Side-chain changes in a minibinder against Transcriptional initiation protein Tat

The target is Transcriptional initiation protein Tat from Thalassotalea.

Target sequence: MERRQAIKALLASIGVAASSQTLFRIAQASQQNPPESQLWFREDQLELIKQFSEIILPETSSPGATTLKLHYFVDIMVKETLGKQKQRLFLNGLTLFQKALPTNDTEHKTPQLCVNYLSHFFSLPHTQLEEYQNFDALPLKKIPANKKAHYYQYAFLSTLKTLLVIGFFTHENVANILRDPKDYPVMYQPG

Starting binder: MEEAIKKLAEILKKLGLSPSQIEKIVELFKKGAEQLGPEYYDAFVELVVEIVKAQLKKQKKKKKQ

The predicted pose of the binder on its target:
């Protein structure tokens, strides 16, 4: 089994061509609160990305997506590593969710609505997932009009999920596990 | 999932991680793997191993400066 081929297949599934060194560079930059002038998304867009992200990777015994600032990792990855069509798919899906969700959430309905969307899109039938994989190979104008909205929403959430998992593992939280002194092997001292 | 975890744990042990460190990495692996789905478990093991190797190399270089 060729290990580099498997890694390339995972990254290629979301349209990312990046080395582990590139992923670490982006992860490090995202953890330093990028200046607003360097952000690809507007603040309202990042807030929605952050809401979906925390549901996908919630705070548990390990830090969640918000604590790890993974929405900044997503911003830089979309800006720097996705091709134009993949960027457009991501933005189109995000825009559709912005239109479907309340702009002023005085009744605090947005978190449950995001949960419902994630539950729906992450439980699609196998045949529909195959159809959307076929759409990934098409120009956007060739996608049937009556299926565009649902496909865009799926593509946004699917890409977001994968980027979050990558960012989660390239984050300093893994380095902290590797540095924990109480788990450090007993130092050998030659006698 | 069990086979991927076993493979990951064996590789991490060979890299010199403590049982506690392996347990913590495996918990994070489960969390991420559940999101990706079983067709990507082998690819994700490879990614996690590459990340761990890179972090260990970085810490070794920093320690020797």
């Amino acid at each position: 089994m060729e290990r580099r081929q498997a890694i390339k297949a995972l990254l290629a599934s979301i349209g990312v061509a990046a080395s582990s060194q590139t992923l670490f560079r982006i992860a490090q930059a995202s953890q330093q609160n990028p200046p607003e002038s360097q952000l690809w998304f507007r603040e309202d867009q990042l807030e929605l990305i952050k809401q979906f992200s925390e549901i996908i990777l919630p705070e548990t015994s390990s830090p969640g997506a918000t604590t790890l600032k993974l929405h900044y990792f997503v911003d830089i990855m979309v800006k720097e590593t996705l091709g134009k069509q993949k960027q457009r798919l991501f933005l189109n899906g995000l825009t559709l969710f912005q239109k479907a969700l309340p702009t002023n959430d005085t009744e605090h309905k947005t978190p449950q609505l995001c949960v419902n969307y994630l539950s729906h899109f992450f439980s699609l039938p196998h045949t529909q997932l195959e159809e959307y994989q076929n759409f990934d190979a098409l120009p956007l104008k060739k996608i049937p009009a009556n299926k565009k909205a649902h496909y865009y929403q799926y593509a946004f959430l699917s890409t977001l999920k994968t980027l979050l998992v990558i960012g989660f593992f390239t984050h300093e939280n893994v380095a902290n596990i590797l540095r924990d002194p109480k788990d450090y092997p007993v130092m050998y001292q030659p006698g | 999932m069990e086979e991927a975890i076993k493979k990951l744990a064996e590789i991490l042990k060979k890299l010199g991680l403590s049982p506690s460190q392996i347990e913590k990495i495996v918990e994070l692996f489960k969390k991420g793997a559940e999101q990706l789905g079983p067709e990507y478990y082998d690819a994700f093991v490879e990614l996690v191993v590459e990340i761990v190797k890179a972090q260990l190399k970085k810490q070794k270089k920093k320690k020797k400066q």

All structures and effects on binding described here are computed, not measured.

Round 1. Binder leucine 17 goes to isoleucine and lysine 31 to histidine. Leu17, in a loop, rests on target Leu178, while Lys31, in helix 2, lies against target Leu57 and Phe168 and hydrogen-bonds to Thr60, Ser62 and the Pro58 backbone. Predicted binding after these changes is much weaker, and the starting design remains the current lead. The variant cannot be placed reliably on the target. Histidine may be too short for lysine's hydrogen bonds, though either change could be responsible.

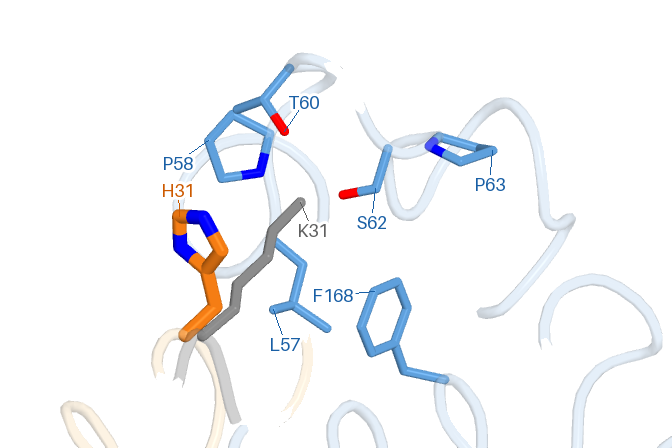
Lysine 31 to histidine, overlaid on the lead's pose near target Pro58, Thr60, Ser62 and Phe168, with the old side chain gray, the new one orange and target residues blue. Here and below, any dashes link polar atoms that lie close in one sampled model; the description keeps to bonds found in a majority of the models.

Round 2. Binder leucine 28, which sits in helix 2 against target Phe168, Phe169 and Ile177, becomes isoleucine. The prediction is a probable impairment, and the change is dropped. No dependable binding geometry emerges. Since both residues are hydrophobic, shape is the likely cause: isoleucine branches next to the backbone, which may crowd this site.

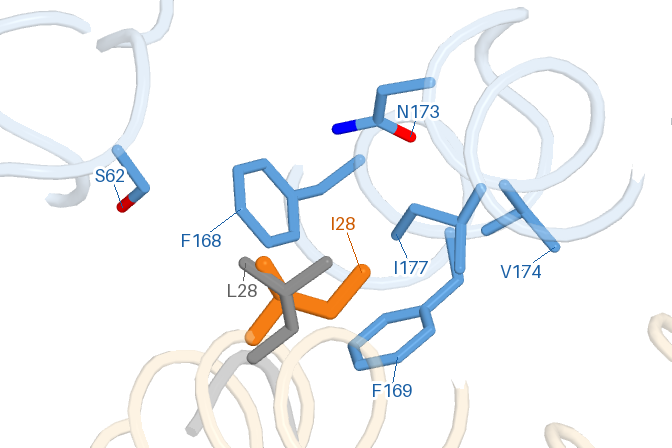
Leucine 28 to isoleucine, beside target Phe168, Phe169 and Ile177.

Round 3. Binder leucine 36 and phenylalanine 44 both become arginine. Leu36 touches target Thr162 and Val165, and Phe44, in helix 3, covers target Val165 and Phe169. This variant is predicted to bind far worse and is set aside. Its position on the target is uncertain. Burying two charges against a largely nonpolar surface is probably costly, although their effects cannot be separated.

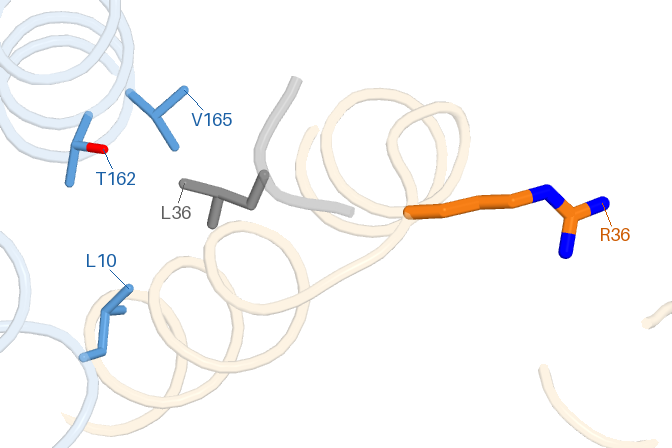
Leucine 36 to arginine, overlaid on the lead's pose near target Leu10, Thr162 and Val165.

Round 4. Binder serine 18 goes to alanine and alanine 54 to isoleucine. The loop residue Ser18 grazes target Asp183, and Ala54, in helix 3, meets target Phe24. Computed binding afterwards is about the same, so the lead stands. Ala18 brushes target Asp183, Tyr184 and Pro185, while Ile54 still meets Phe24. Neither gains a firm new partner, which may explain the lack of effect.

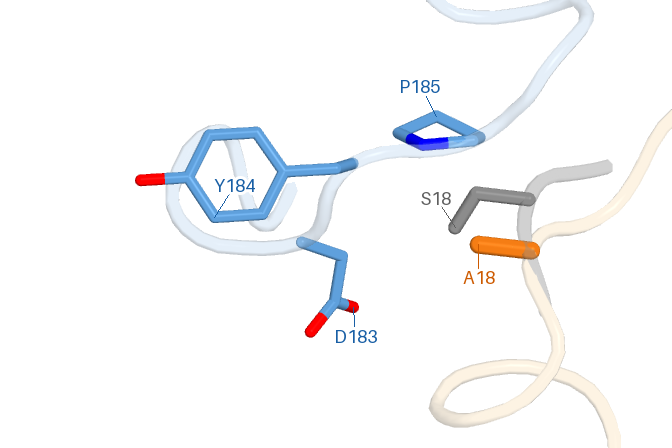
Serine 18 to alanine, beside target Asp183, Tyr184 and Pro185.

Round 5. Binder isoleucine 11 and glutamine 21 both become tyrosine. Ile11, in helix 1, has no lasting target contact, whereas Gln21, in helix 2, leans on target Ile177 and hydrogen-bonds to the backbone of Ile177 and Leu178. The pair is a probable impairment in the model and is not kept. The complex has no well-defined arrangement. Tyrosine may fail to replace the amide's hydrogen bonds, or a ring at 11 may disturb the binder's fold.

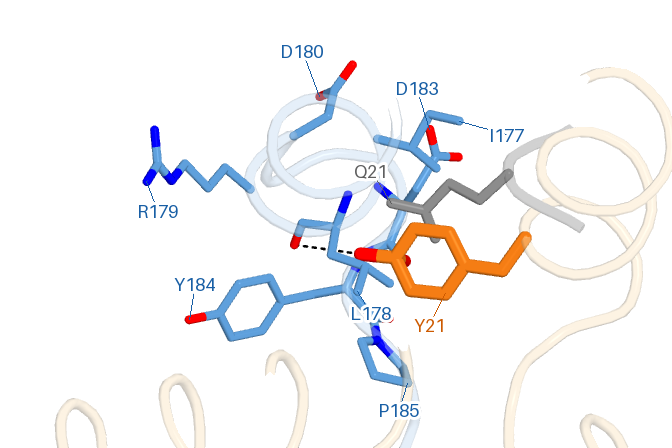
Glutamine 21 to tyrosine, beside target Ile177, Leu178 and Asp180.

Round 6. Binder leucine 36 goes to tyrosine and isoleucine 51 to proline. Leu36 contacts target Thr162 and Val165, and Ile51, in helix 3, contacts target Phe24, Phe169 and Thr170. The variant is expected to bind far worse, leaving the lead unchanged. No trustworthy placement is found. Proline probably disrupts the helix, and tyrosine's bulk may add to the damage.

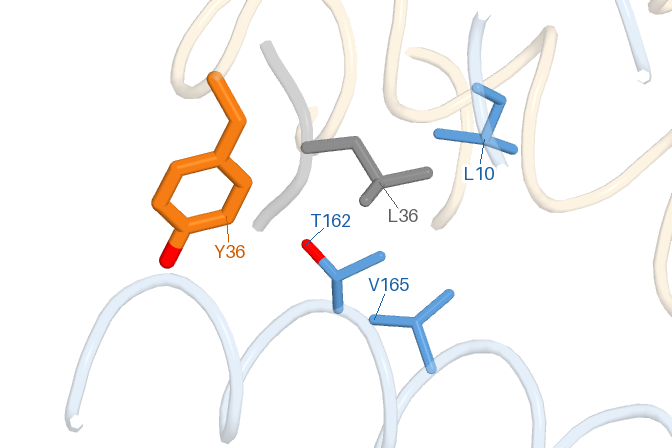
Leucine 36 to tyrosine, overlaid on the lead's pose near target Leu10, Thr162 and Val165.

Round 7. Binder lysine 58 goes to arginine and glutamine 59 to valine, both late in helix 3. Lys58 has no consistent partner, while Gln59 touches target Leu178 and Arg179 and hydrogen-bonds to the Ala175 backbone. Predicted binding after these changes is stronger, and the variant becomes the current lead. Arg58 lightly contacts target Phe24, Gln28 and Glu172, and Val59 rests on Arg179. Arginine's reach toward the acidic Glu172 may help, but the contacts offer no clear explanation: a hydrogen bond is lost, and binder Lys62 now approaches the similarly charged target Arg179.

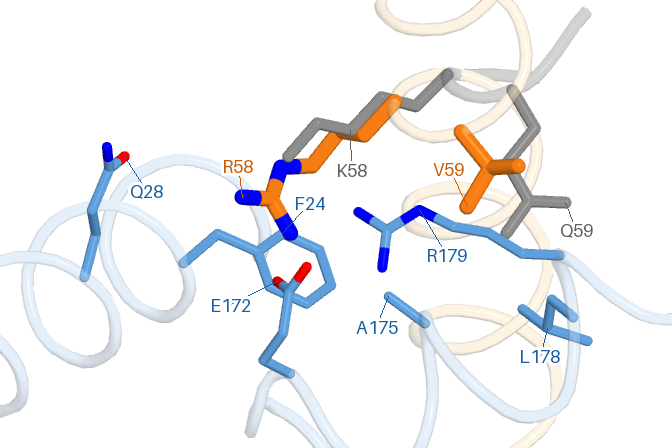
Lysine 58 to arginine and glutamine 59 to valine, near target Phe24, Glu172, Leu178 and Arg179.

Round 8. Binder leucine 47 goes to phenylalanine and lysine 62 to glutamate, both in helix 3. Leu47 only skims target Leu10 and Ile166, and Lys62 lies near target Arg179. The prediction is a probable improvement, and both changes carry forward. Phe47 packs against target Ile7, Leu10 and Ile166, while Glu62 forms a salt bridge with Arg179. Nearby, binder Glu50 replaces Glu46 against target Ile7, and binder Ile51 leaves target Phe169. Fuller hydrophobic packing and the switch from repulsion to attraction could each contribute.

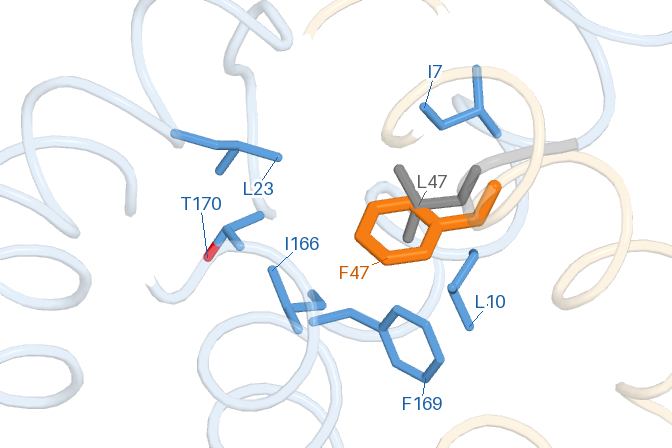
Leucine 47 to phenylalanine, among target Ile7, Leu10, Ile166 and Phe169.

Round 9. Binder phenylalanine 29, a helix 2 residue in marginal contact with target Phe169, becomes isoleucine. The variant is predicted to bind far worse and is discarded. Yet Ile29 sits more firmly on Phe169, and binder Gln21 and Lys24 gain polar contacts with target Asp180, although binder Leu36 loses target Leu10. These contacts do not explain so large a decline. The ring may support the binder's own helix packing.

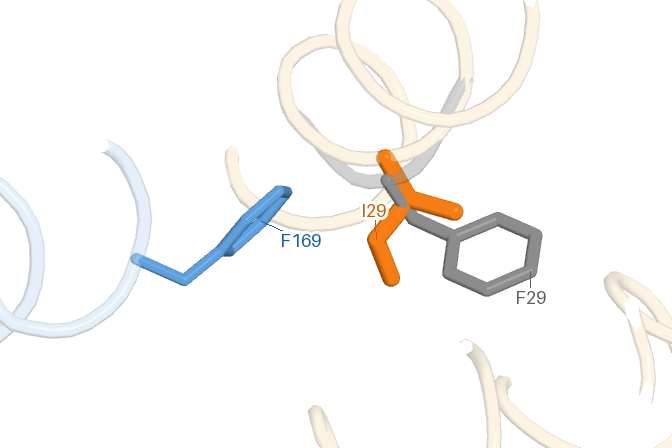
Phenylalanine 29 to isoleucine, beside target Phe169.

Round 10. Binder leucine 28, now against target Phe168 and Phe169, becomes methionine. Modelled binding after this change is stronger, making the variant the current lead. Met28 keeps both aromatic partners and adds target Val174. Its flexible, unbranched chain probably reaches further into a site that suits isoleucine poorly.

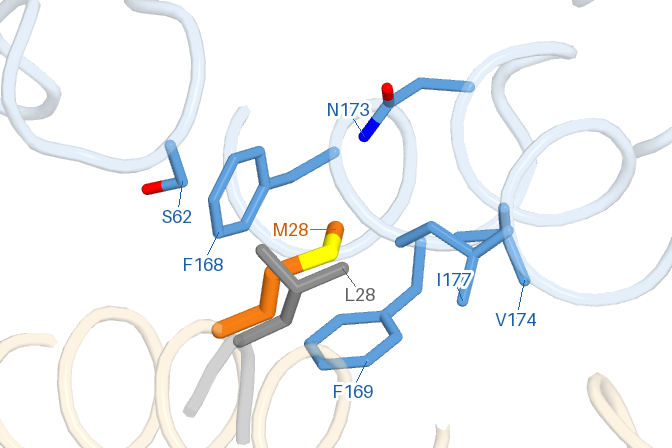
Leucine 28 to methionine, beside target Phe168, Phe169 and Val174.

Round 11. Binder phenylalanine 29, still at the edge of target Phe169, becomes asparagine. The model indicates a probable impairment, and Phe29 stays. Asn29 also just grazes Phe169, but binder Leu36, Glu46 and Ile51 lose target Leu10, Ala6 and Phe24, respectively, while Leu36 gains Lys161. With nonpolar and polar replacements both faring worse, the ring plausibly holds the neighboring helices in position.

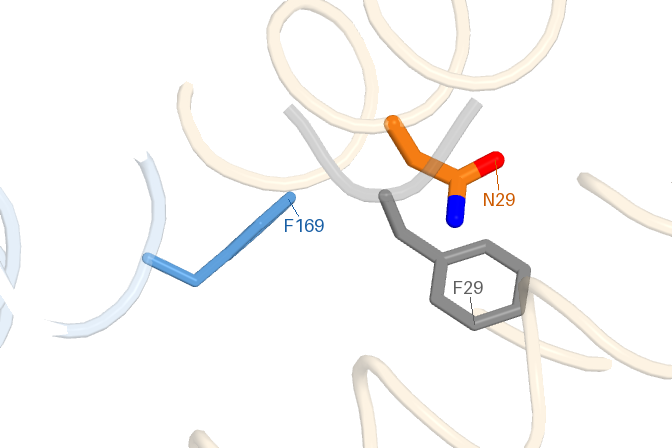
Phenylalanine 29 to asparagine, beside target Phe169.

Round 12. Binder tyrosine 40 goes to tryptophan and glutamate 62 to threonine. Tyr40, in helix 3, lies on target Ser13, and Glu62 pairs with target Arg179 while sitting near the like-charged Glu172. The variant is predicted to bind essentially no differently and is not adopted. Trp40 spreads over target Ala9, Leu10 and Ser13, whereas Thr62 scarcely reaches Arg179, and contacts with target Ala6, Leu57 and Leu178 lapse elsewhere. Gains and losses may cancel, or neither change may matter much.

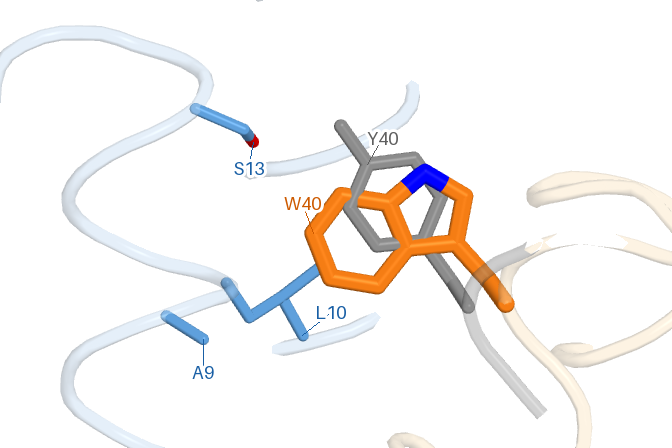
Tyrosine 40 to tryptophan, beside target Ala9, Leu10 and Ser13.

Round 13. Binder phenylalanine 44, which covers target Val165 and Phe169, becomes leucine. Predicted binding after the change is stronger, and this variant takes over as the current lead. Leu44 keeps only Phe169, and binder Gln55 loses target Leu178, so added contact cannot account for the gain. A smaller hydrophobic residue may fit more easily near the ring introduced at binder position 47.

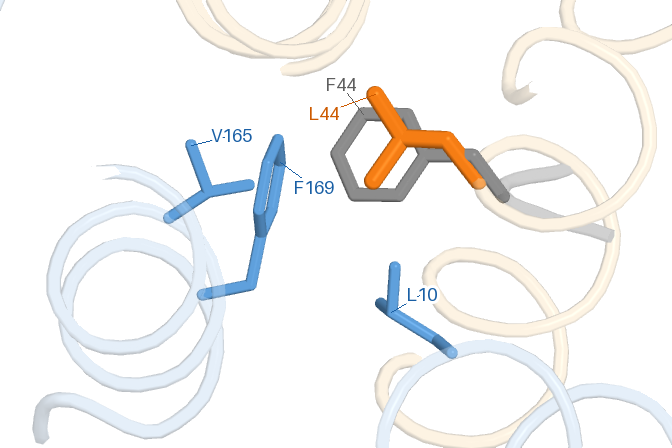
Phenylalanine 44 to leucine, near target Leu10, Val165 and Phe169.

Round 14. Binder lysine 53, in helix 3 close to the positive charge of target Arg3, becomes asparagine. The computed result is a probable wash, and the lead keeps lysine. Asn53 makes no persistent target contact. The repulsion it removes is presumably weak, perhaps because water screens it.

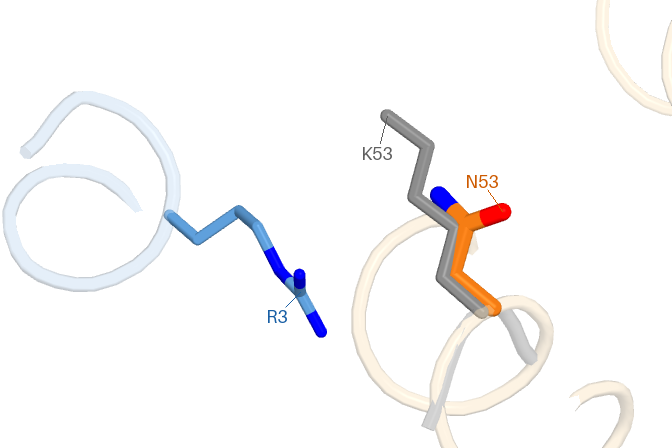
Lysine 53 to asparagine, near target Arg3.

Round 15. Binder leucine 36 goes to lysine and alanine 43 to tyrosine. Leu36 rests on target Thr162 and Val165, and Ala43, in helix 3, just reaches target Ala6. The variant is expected to bind far worse and is rejected. Lys36 hydrogen-bonds to Thr162 and retains Val165, and Tyr43 meets target Ala9, but binder Tyr40 loses target Ser13 and binder Gln21 loses target Asp180. One hydrogen bond may not repay burying a charge, or the new ring may displace its neighbors.

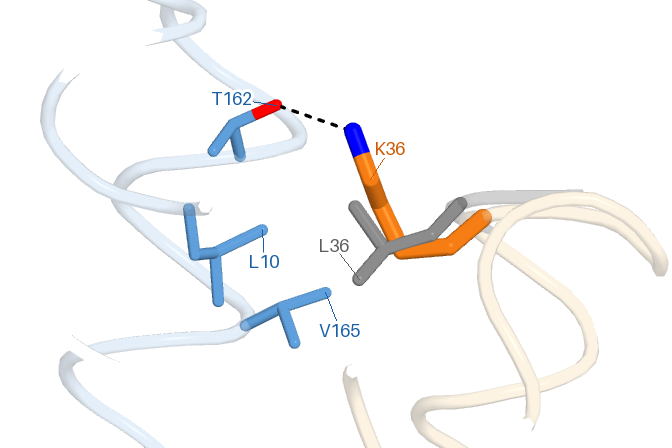
Leucine 36 to lysine, near target Leu10, Thr162 and Val165.

The best design overall is the lead from round 13, carrying Met28, Leu44, Phe47, Arg58, Val59 and Glu62. It is predicted to bind far better than the starting design, with a confidently modelled interface.

Final binder: MEEAIKKLAEILKKLGLSPSQIEKIVEMFKKGAEQLGPEYYDALVEFVVEIVKAQLKRVKKEKKQ

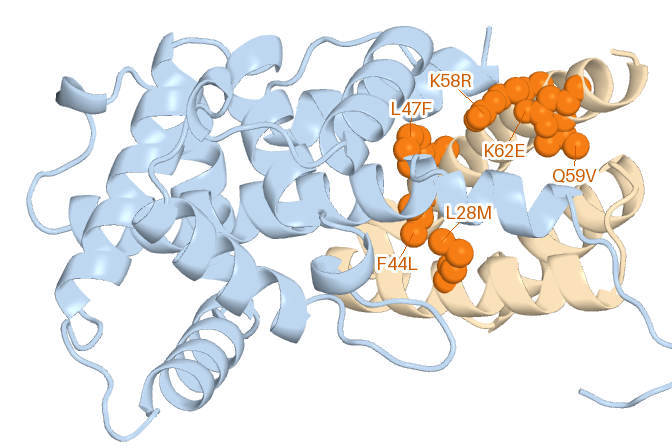
The final complex, with the target pale blue, the binder pale orange and side chains that differ from the start as orange spheres.

The predictions favor a well-fitted hydrophobic center, contributed by binder helices 2 and 3, around target Phe169. Single changes support flexible methionine at binder 28, against target Phe168, Phe169 and Val174, and leucine over phenylalanine at 44. They also support keeping phenylalanine at 29, despite its slight target contact. Phenylalanine at 47, covering target Ile7, Leu10 and Ile166, is favored as part of a pair of changes.

At the margins, the favored design keeps binder Gln21 and Lys31 for hydrogen bonds to the target around Ile177 and Thr60. Binder Arg58 and Glu62 form salt bridges with target Glu172 and Arg179, with Val59 alongside, though none is tested alone. Binder positions 18, 40, 53 and 54 appear more tolerant of the changes tried.

The predictions argue against isoleucine at binder 28 and loss of the ring at 29. With less certainty, because these come from paired changes, they also disfavor charged or aromatic replacements for Leu36, arginine at 44, proline at 51 and replacement of Gln21 or Lys31.